# Fitting a nanobody to a helical patch on a tail assembly chaperone

A surface rich in alanine offers a binder little to hold. The site on this tail assembly chaperone posed that problem: two helical stretches presented small, mostly nonpolar side chains, with acidic residues at one end and a proline-containing loop at the other. A binder had to cover the nonpolar surface without stranding those charges away from water.

Target sequence: MPYVIRNADGEIAGLFEQPQDGRAEEFLPDDAAEVVAFVNPPISAAYTIGKSTPWRRMSDDEVADVDAAMQAAPLKQRRLYEAASYIGTEDELFDTLKAVLSTVLSPGRADELLAPEE

Starting nanobody: QVQLVESGGGLVQAGGSLRLSCAVSGRITGNIDVGWFRQAPGKEREFVATIDWSDGSTLYADSVKGRFTISRDTAKNMVFLQMNSLKIEDTALYYCAVRYNLFGISPRDESGYVYWGQGTQVTVSS

Computed backbone of the complex, before any changes:
């Protein structure tokens, strides 16, 4: 039955069986949603995909619209994309490309285009 | 792709009114803004107004606030610019253009607009 400490954002940052003066004096039951989520955080696997892979998955009409949108990108972002060898999920390039695909096409289609390779 | 065709330009006396139309076709997502720009002879092209396709929120150049109204009809894929109290300095070629809301680029910045119409001429006489 834990006592909890919260970080500056108000999220649980630690669990204790005994109260900790000035740190963890708030009690939550074991089955509280915040406690369960802290003990069982979601697991997601990082991956990489080939730089050409999203393009090969697109229709010709999708390619045209995505390319047009990317041409509006600031020059540094265009150069960084051109220089990359791959697209990894923890890379800022992945987040940028996901934002482009989601905005131009849709969030669901972006997920399909950026899905792991088999 | 998105295609844009402007219409409704013409000759009008100062103080008069005119309504421009922009027919939008092709891939139209809810994540676009549609804007109007204008270019007078010998001048740089300048921002006039923009409307968010999804929520209808609008933004205007200071020079046209209170006189021009941008609107959209999502069922007909049309954007309109109602121009009232026209002045001689409103004389220009008016372009309809589309942008995606990406990269933190301002809707006022023409460099973010990726599809453009060929323009419709508005001439305001004294």
């Amino acid at each position: 039955m834990p006592y909890v400490i919260r970080n500056a954002d108000g999220e649980i940052a630690g669990l204790f069986e005994q109260p900790q003066d000035g740190r963890a004096e708030e009690f939550l039951p074991d089955d509280a949603a915040e406690v369960v989520a802290f003990v069982n955080p979601p697991i997601s696997a990082a991956y990489t995909i080939g730089k050409s892979t999203p393009w090969r998955r697109m229709s010709d009409d999708e390619v045209a619209d995505v390319d047009a949108a990317m041409q509006a990108a600031p020059l540094k972002q265009r150069r960084l994309y051109e220089a990359a060898s791959y697209i990894g999920t923890e890379d800022e390039l992945f987040d940028t490309l996901k934002a482009v695909l989601s905005t131009v096409l849709s969030p669901g289609r972006a997920d399909e285009l950026l899905a792991p390779e088999e | 792709q998105v295609q844009l065709v402007e219409s409704g330009g013409g000759l009008v006396q100062a103080g008069g009114s005119l309504r421009l139309s922009c027919a939008v076709s092709g891939r139209i997502t809810g994540n676009i803004d549609v804007g109007w720009f204008r270019q007078a002879p010998g001048k740089e092209r300048e921002f006039v107004a923009t409307i968010d396709w999804s929520d209808g929120s609008t933004l205007y150049a200071d020079s046209v606030k209170g006189r021009f109204t941008i609107s959209r009809d999502t069922a007909k894929n049309m954007v309109f610019l109602q121009m009232n109290s026209l002045k001689i300095e409103d004389t220009a070629l008016y372009y309809c253009a589309v942008r995606y809301n990406l990269f933190g680029i301002s809707p006022r910045d023409e460099s973010g607009y990726v599809y453009w119409g060929q323009g419709t001429q508005v001439t305001v006489s004294s």

All structures and binding outcomes here were predicted computationally, and none was measured experimentally. Numbering runs sequentially along each chain, without an antibody scheme.

The starting binder touched the target through Gln1 and its CDR1 and CDR3 loops. Every change below was made in the binder, starting from the best design so far, called the baseline.

## Aspartate 55 to glycine

Binder Asp55, in CDR2, had no stable target contact. Once glycine was introduced, the nanobody became a weaker predicted binder, and the change was dropped. Gly55 also lacked a partner, so the contacts did not explain the loss.

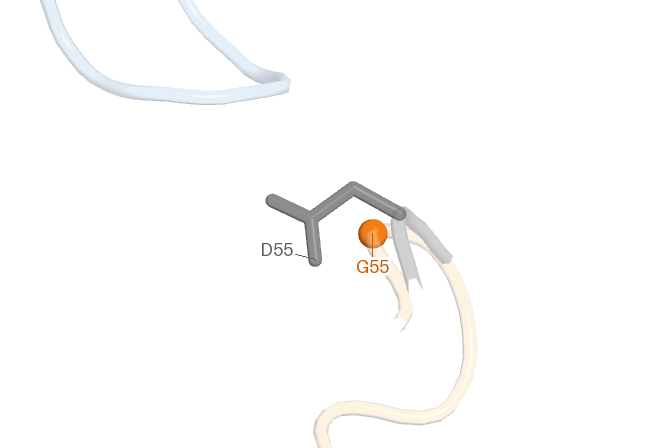
Aspartate 55 (gray) to glycine (orange), with no target residue (blue in other close-ups) near enough to draw. The close-ups each come from a single predicted structure, whose polar contacts are dashed; the text follows the consensus of the predictions, so the two can differ.

## Asparagines 31 and 101 to glutamine

Binder Asn31 (CDR1) rested against target Thr103, which Asn101 (CDR3) only grazed. Following both changes, the complex showed improved predicted binding, and this design became the baseline.

Gln31 formed a backbone-to-backbone hydrogen bond with target Thr103, while Gln101 stayed marginal. Binder Arg27 also reached target Asp61, and binder Leu102 reached target Ala73. The loops may have settled more favorably, though neither change was tested alone.

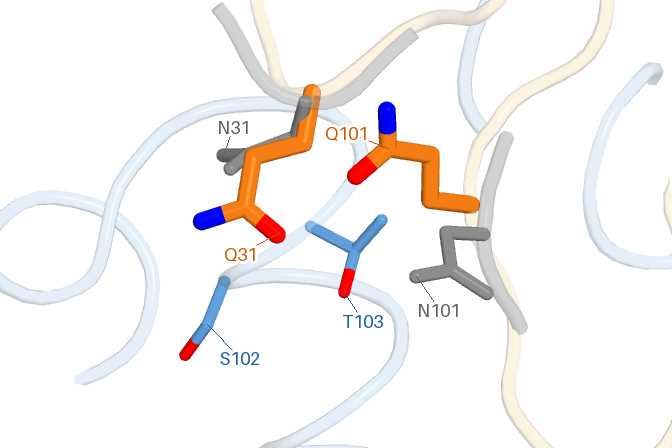
Asparagines 31 and 101 to glutamine, beside target Ser102 and Thr103.

## Arginine 27 to leucine, isoleucine 105 to leucine, serine 111 to isoleucine

Binder Arg27 (CDR1) touched target Asp61 and formed a salt bridge with Asp65. In CDR3, Ile105 lay against target Ala73 and Pro74, and Ser111 brushed target Ala72. With these replacements swapped in, the nanobody ended up a far weaker predicted binder and could not be placed reliably. Losing the charge pair plausibly contributed.

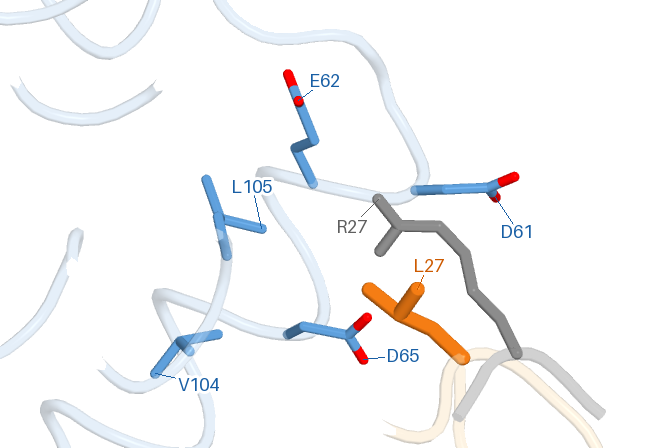
Arginine 27 to leucine, near target Asp61, Glu62 and Asp65.

## Isoleucine 105 to proline, serine 111 to glycine, tyrosine 115 to serine

Binder Ile105 and Ser111 bordered target Ala72 to Pro74, while Tyr115, also in CDR3, hydrogen-bonded to target Asp65. Grafting these changes onto the baseline greatly loosened its predicted grip, leaving no dependable pose. Serine was probably too short to reach the aspartate, and proline and glycine may have disturbed the loop.

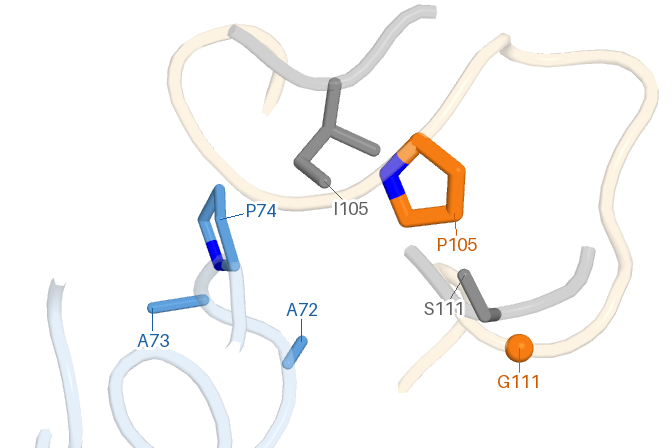
Isoleucine 105 to proline and serine 111 to glycine, beside target Ala72, Ala73 and Pro74.

## Isoleucine 105 to valine

Binder Ile105 contacted target Ala73 and Pro74. Once valine was introduced, the nanobody became a tighter predicted binder and the new baseline. Val105 retained only the proline contact. Valine keeps isoleucine's branching with one carbon fewer, which perhaps fitted more comfortably against the target loop.

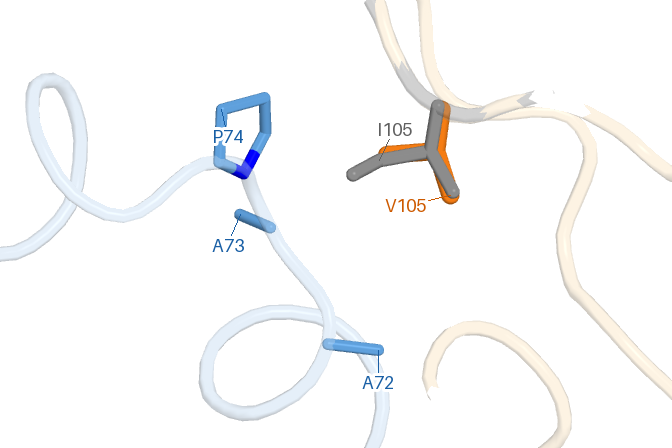
Isoleucine 105 to valine, beside target Ala72, Ala73 and Pro74.

## Aspartate 55 to glycine, revisited

Binder Asp55 still had no lasting target contact. Following the change to glycine, the complex showed essentially unchanged predicted binding, and the baseline stood. Gly55 gained no contact, so its earlier cost apparently depended on the surrounding sequence.

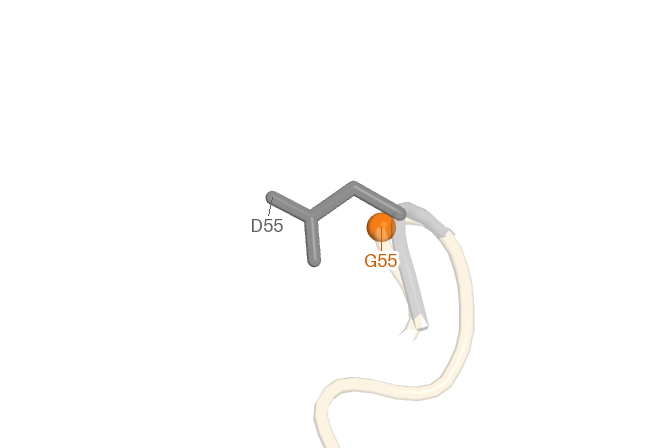
Aspartate 55 to glycine, with no target residue close enough to show.

## Leucine 102 to phenylalanine

Binder Leu102, in CDR3, nestled among target Ala69, Ala73, Val100 and Thr103. With phenylalanine swapped in, the nanobody ended up a far weaker predicted binder.

Phe102 kept those neighbors and added target Val104, which also gained a backbone hydrogen bond with binder Gly30. These contacts did not explain the loss. The rigid ring may have been too bulky for the space between the helices.

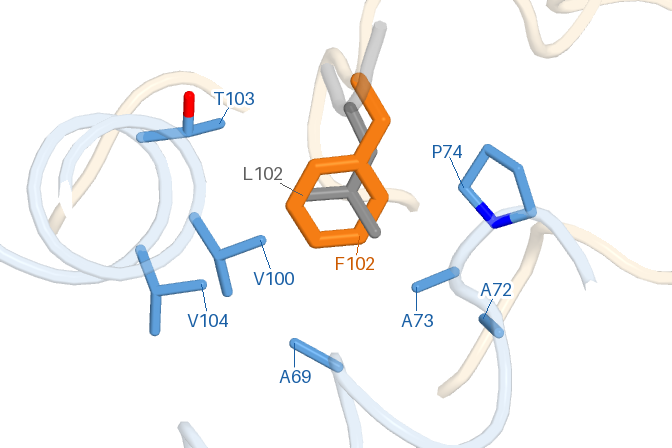
Leucine 102 to phenylalanine, among target Ala69, Ala73, Val100, Thr103 and Val104.

## Glycine 30 to lysine, tyrosine 100 to phenylalanine

Binder Gly30 (CDR1) skimmed target Thr103, Val104 and Leu105, and binder Tyr100 (CDR3) covered target Ala69 and Val104. Grafting both changes onto the baseline loosened its predicted grip.

Phe100 kept that packing and added target Asp65, but Lys30 found no partner. Binder Thr29 and Gln31 lost their hydrogen bonds to the backbone of target Val104 and Thr103, respectively, suggesting that CDR1 had shifted.

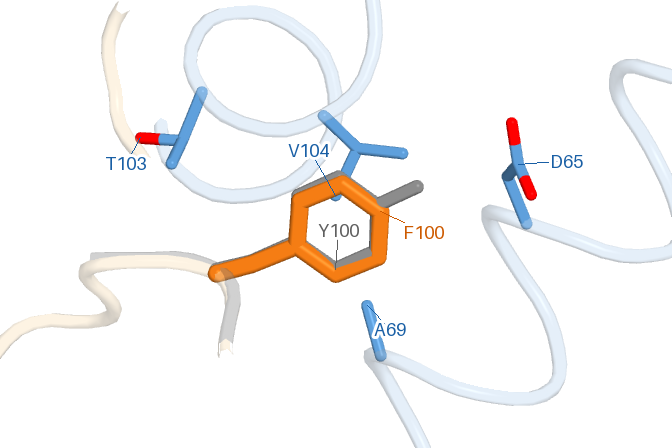
Tyrosine 100 to phenylalanine, near target Asp65, Ala69 and Val104.

## Phenylalanine 103 to arginine, valine 105 to methionine, tyrosine 115 to phenylalanine

Binder Phe103, in CDR3, grazed target Pro74 and Gln77. Val105 leaned on that proline, and Tyr115 hydrogen-bonded to target Asp65. Once these changes were introduced, the nanobody became a far weaker predicted binder with no trustworthy placement. Removing the tyrosine hydroxyl was one possible cause.

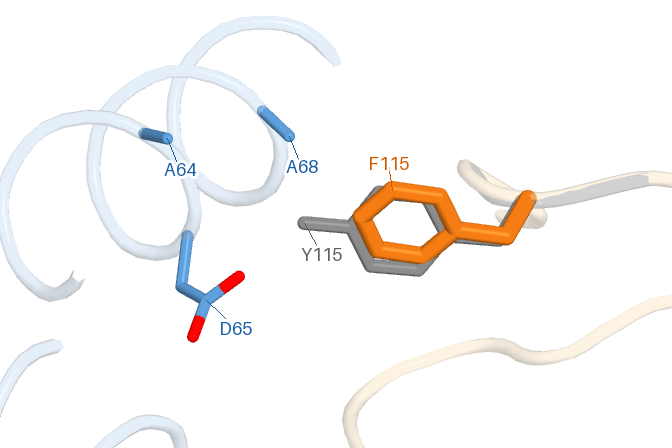
Tyrosine 115 to phenylalanine, overlaid on the earlier pose beside target Ala64, Asp65 and Ala68.

## Glycine 30 to aspartate, aspartate 55 to glycine, glutamine 101 to glycine

Binder Gly30 and Gln101 lightly touched the target around Thr103, while binder Asp55 had no steady partner. Following these changes, the complex showed severely impaired predicted binding.

None of the new residues engaged the target. Binder Thr29 and Gln31 lost their hydrogen bonds, and Leu102 left target Ala69. These losses apparently outweighed extra packing by binder Tyr100 and Phe103.

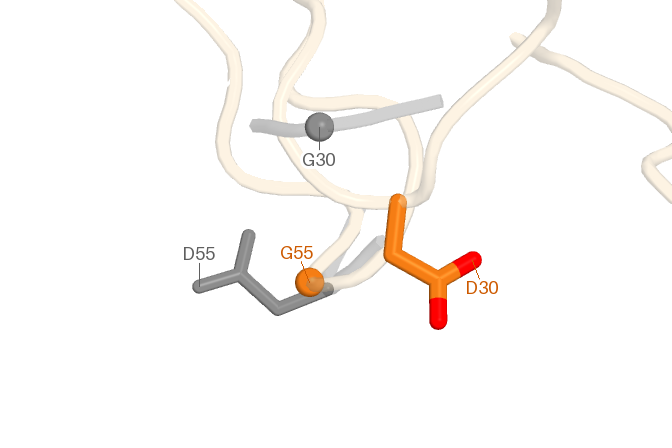
Glycine 30 to aspartate and aspartate 55 to glycine, with the old binder overlaid on the new pose and no target residue nearby.

## Tyrosine 100 to glutamate, glycine 112 to aspartate

Binder Tyr100 covered target Ala69 and Val104, and Gly112, in CDR3, just reached target Ala72. With both acids swapped in, the nanobody ended up a far weaker predicted binder, its position uncertain. Carboxylates probably suited neither the nonpolar surface nor nearby target Asp65.

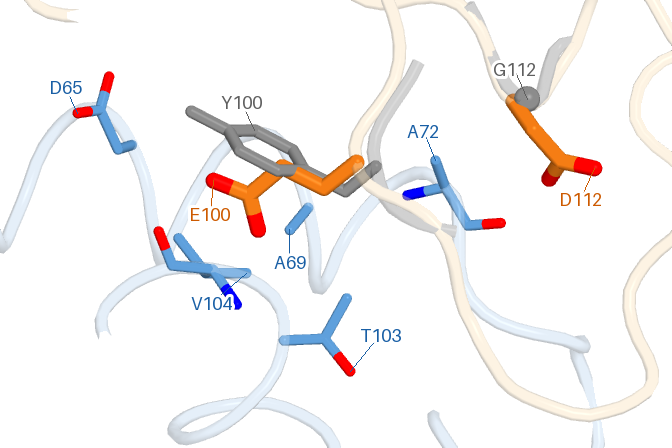
Tyrosine 100 to glutamate and glycine 112 to aspartate, overlaid on the earlier pose near target Asp65, Ala69, Ala72 and Val104.

## Serine 111 to leucine

Binder Ser111 brushed target Ala72. Grafting leucine onto the baseline left its predicted grip about the same, and the change was not kept. Leu111 made the same faint contact, suggesting a position too peripheral to reward a larger nonpolar group.

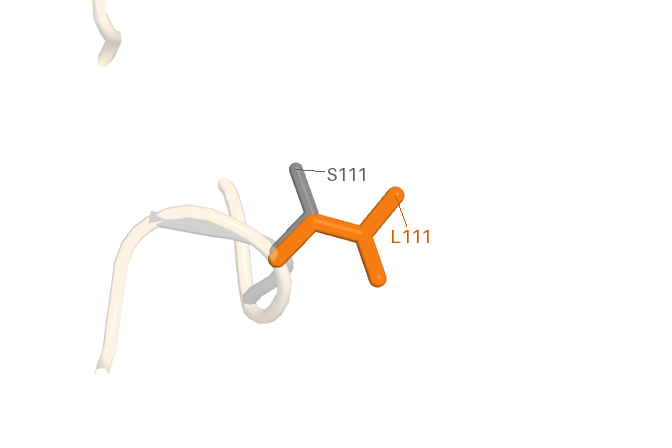
Serine 111 to leucine, with no target residue close enough to draw.

## Arginine 27 to histidine, tyrosine 100 to phenylalanine, tyrosine 115 to tryptophan

Binder Arg27 and Tyr115 both engaged target Asp65, while Tyr100 lay on target Ala69 and Val104. Once these changes were introduced, the nanobody became a weaker predicted binder. Phe100 preserved the packing, but His27 lost contact and Trp115 merely grazed the aspartate. The lost salt bridge and hydrogen bond likely mattered.

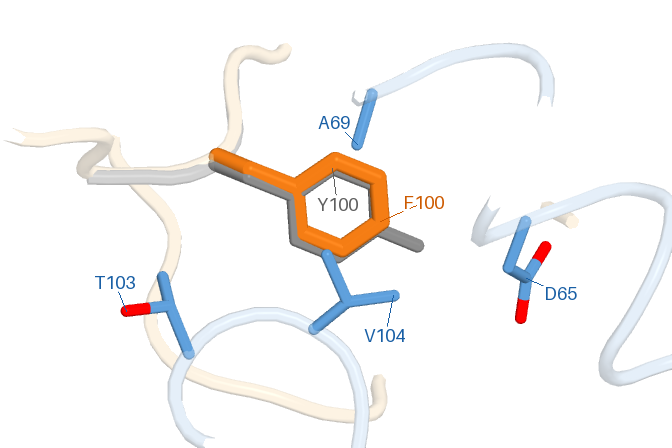
Tyrosine 100 to phenylalanine, beside target Asp65, Ala69, Thr103 and Val104.

## Glycine 30 to phenylalanine, tyrosine 115 to lysine

Binder Gly30 skirted target Thr103 to Leu105, and binder Tyr115 hydrogen-bonded to target Asp65. Following both changes, the complex showed greatly impaired predicted binding.

Neither replacement held a contact, even though lysine's charge complemented the aspartate. Binder Gln1, Thr29 and Gln31 also lost hydrogen bonds, again suggesting a displaced CDR1.

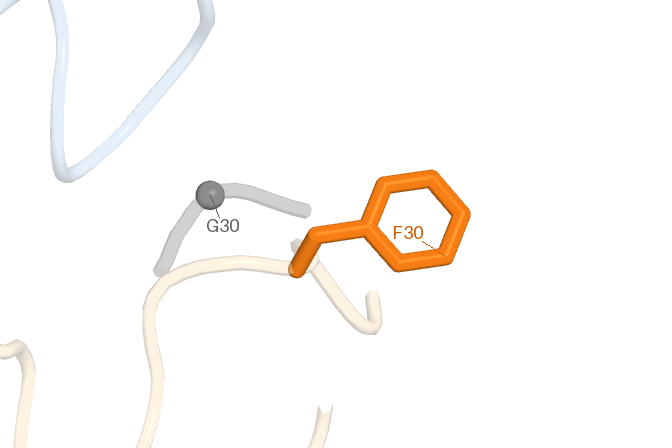
Glycine 30 to phenylalanine, with the old binder overlaid on the new pose and no target residue nearby.

## Threonine 29 to arginine, aspartate 55 to glycine, phenylalanine 103 to valine

Binder Thr29, in CDR1, hydrogen-bonded to the backbone of target Val104. Binder Asp55 had no stable partner, and Phe103 grazed target Pro74 and Gln77. With these replacements swapped in, the nanobody ended up a stronger predicted binder and became the baseline.

Arg29 formed salt bridges with target Asp61 and Asp65, hydrogen-bonded to the Asp61 backbone, and lay against target Glu62 and Leu105. Binder Gln1 gained a hydrogen bond to target Asp61, and Tyr100 now pressed on target Asp65. Gly55 stayed uninvolved and Val103 marginal, so charge pairing was the likeliest explanation, although arginine was never tested alone.

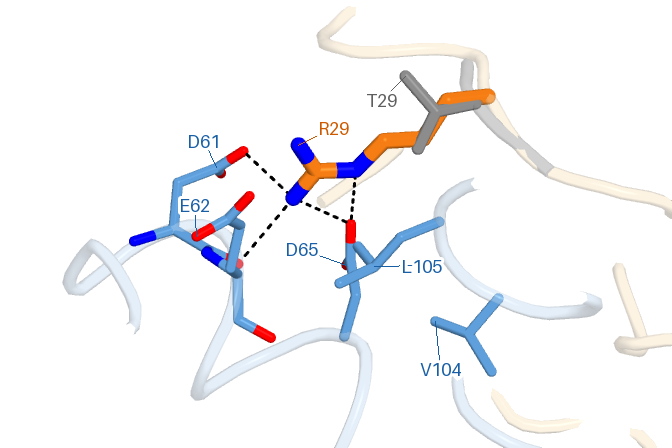
Threonine 29 to arginine, beside target Asp61, Glu62, Asp65, Val104 and Leu105.

## Tyrosine 100 and serine 111 to valine

Binder Tyr100 now hydrogen-bonded to target Asp65 as well as covering Ala69 and Val104, while binder Ser111 brushed target Ala72. Grafting both valines onto the baseline sharply loosened its predicted grip, and no reliable pose emerged. Because position 111 had tolerated leucine, losing the tyrosine was the more probable cause.

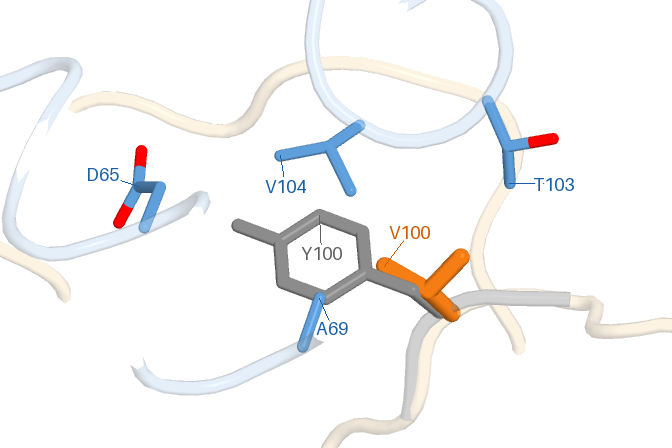
Tyrosine 100 to valine, overlaid on the earlier pose near target Asp65, Ala69 and Val104.

## Tyrosine 100 to arginine, valine 105 to alanine

Binder Tyr100 spanned target Asp65, Ala69 and Val104, and binder Val105 met target Pro74. Once both changes were introduced, the nanobody became a far weaker predicted binder without a credible placement. Arginine may have been a poor substitute for the ring, and alanine too short to reach the proline.

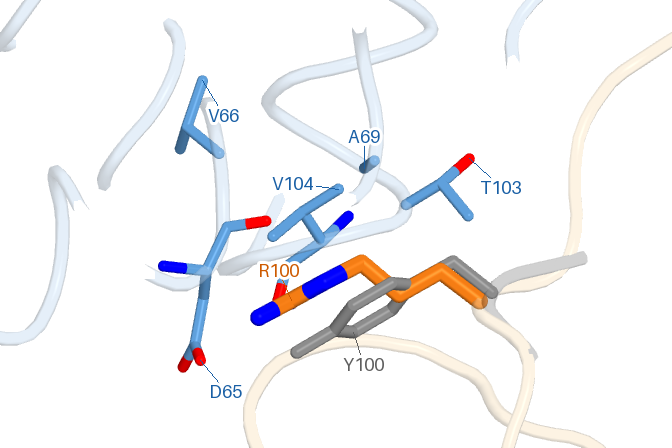
Tyrosine 100 to arginine, overlaid on the earlier pose near target Asp65, Val66, Ala69 and Val104.

## What the predictions favored

The best design carried arginine 29, glutamine 31, glycine 55, glutamine 101, valine 103 and valine 105. It was predicted to bind far better than the starting nanobody, with a confidently modelled interface.

Final sequence: QVQLVESGGGLVQAGGSLRLSCAVSGRIRGQIDVGWFRQAPGKEREFVATIDWSGGSTLYADSVKGRFTISRDTAKNMVFLQMNSLKIEDTALYYCAVRYQLVGVSPRDESGYVYWGQGTQVTVSS

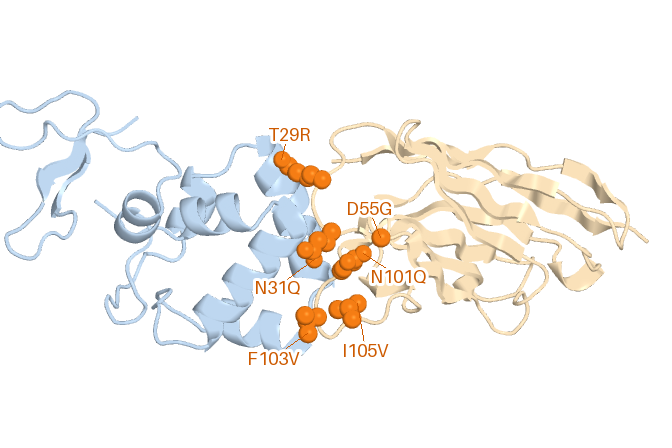
The final complex, with the target pale blue, the binder pale orange and the changed side chains as orange spheres.

At the acidic end of the site, the predictions favored positive charge and hydrogen-bond donors. Binder Arg29 paired with target Asp61 and Asp65, supported by binder Gln1, Tyr100 and Tyr115. Across the nonpolar surface, they favored an aromatic ring at binder position 100, leucine at 102 between the helices, and compact valines at 105 and 114 against target Pro74 and Ala68. They also favored a close-lying CDR1, with glycine at 30 and the Gln31 backbone bonded to target Thr103.

The clearest thing to avoid was phenylalanine at binder position 102, where added contacts accompanied much weaker predicted binding. Every design that replaced binder Arg27, Gly30, Tyr100 or Tyr115 also fared worse, and all with a nonaromatic residue at 100 lost a reliable pose, though each carried other changes too. Overall, the predictions for this target favored close-fitting nonpolar side chains beside well-placed partners for its aspartates.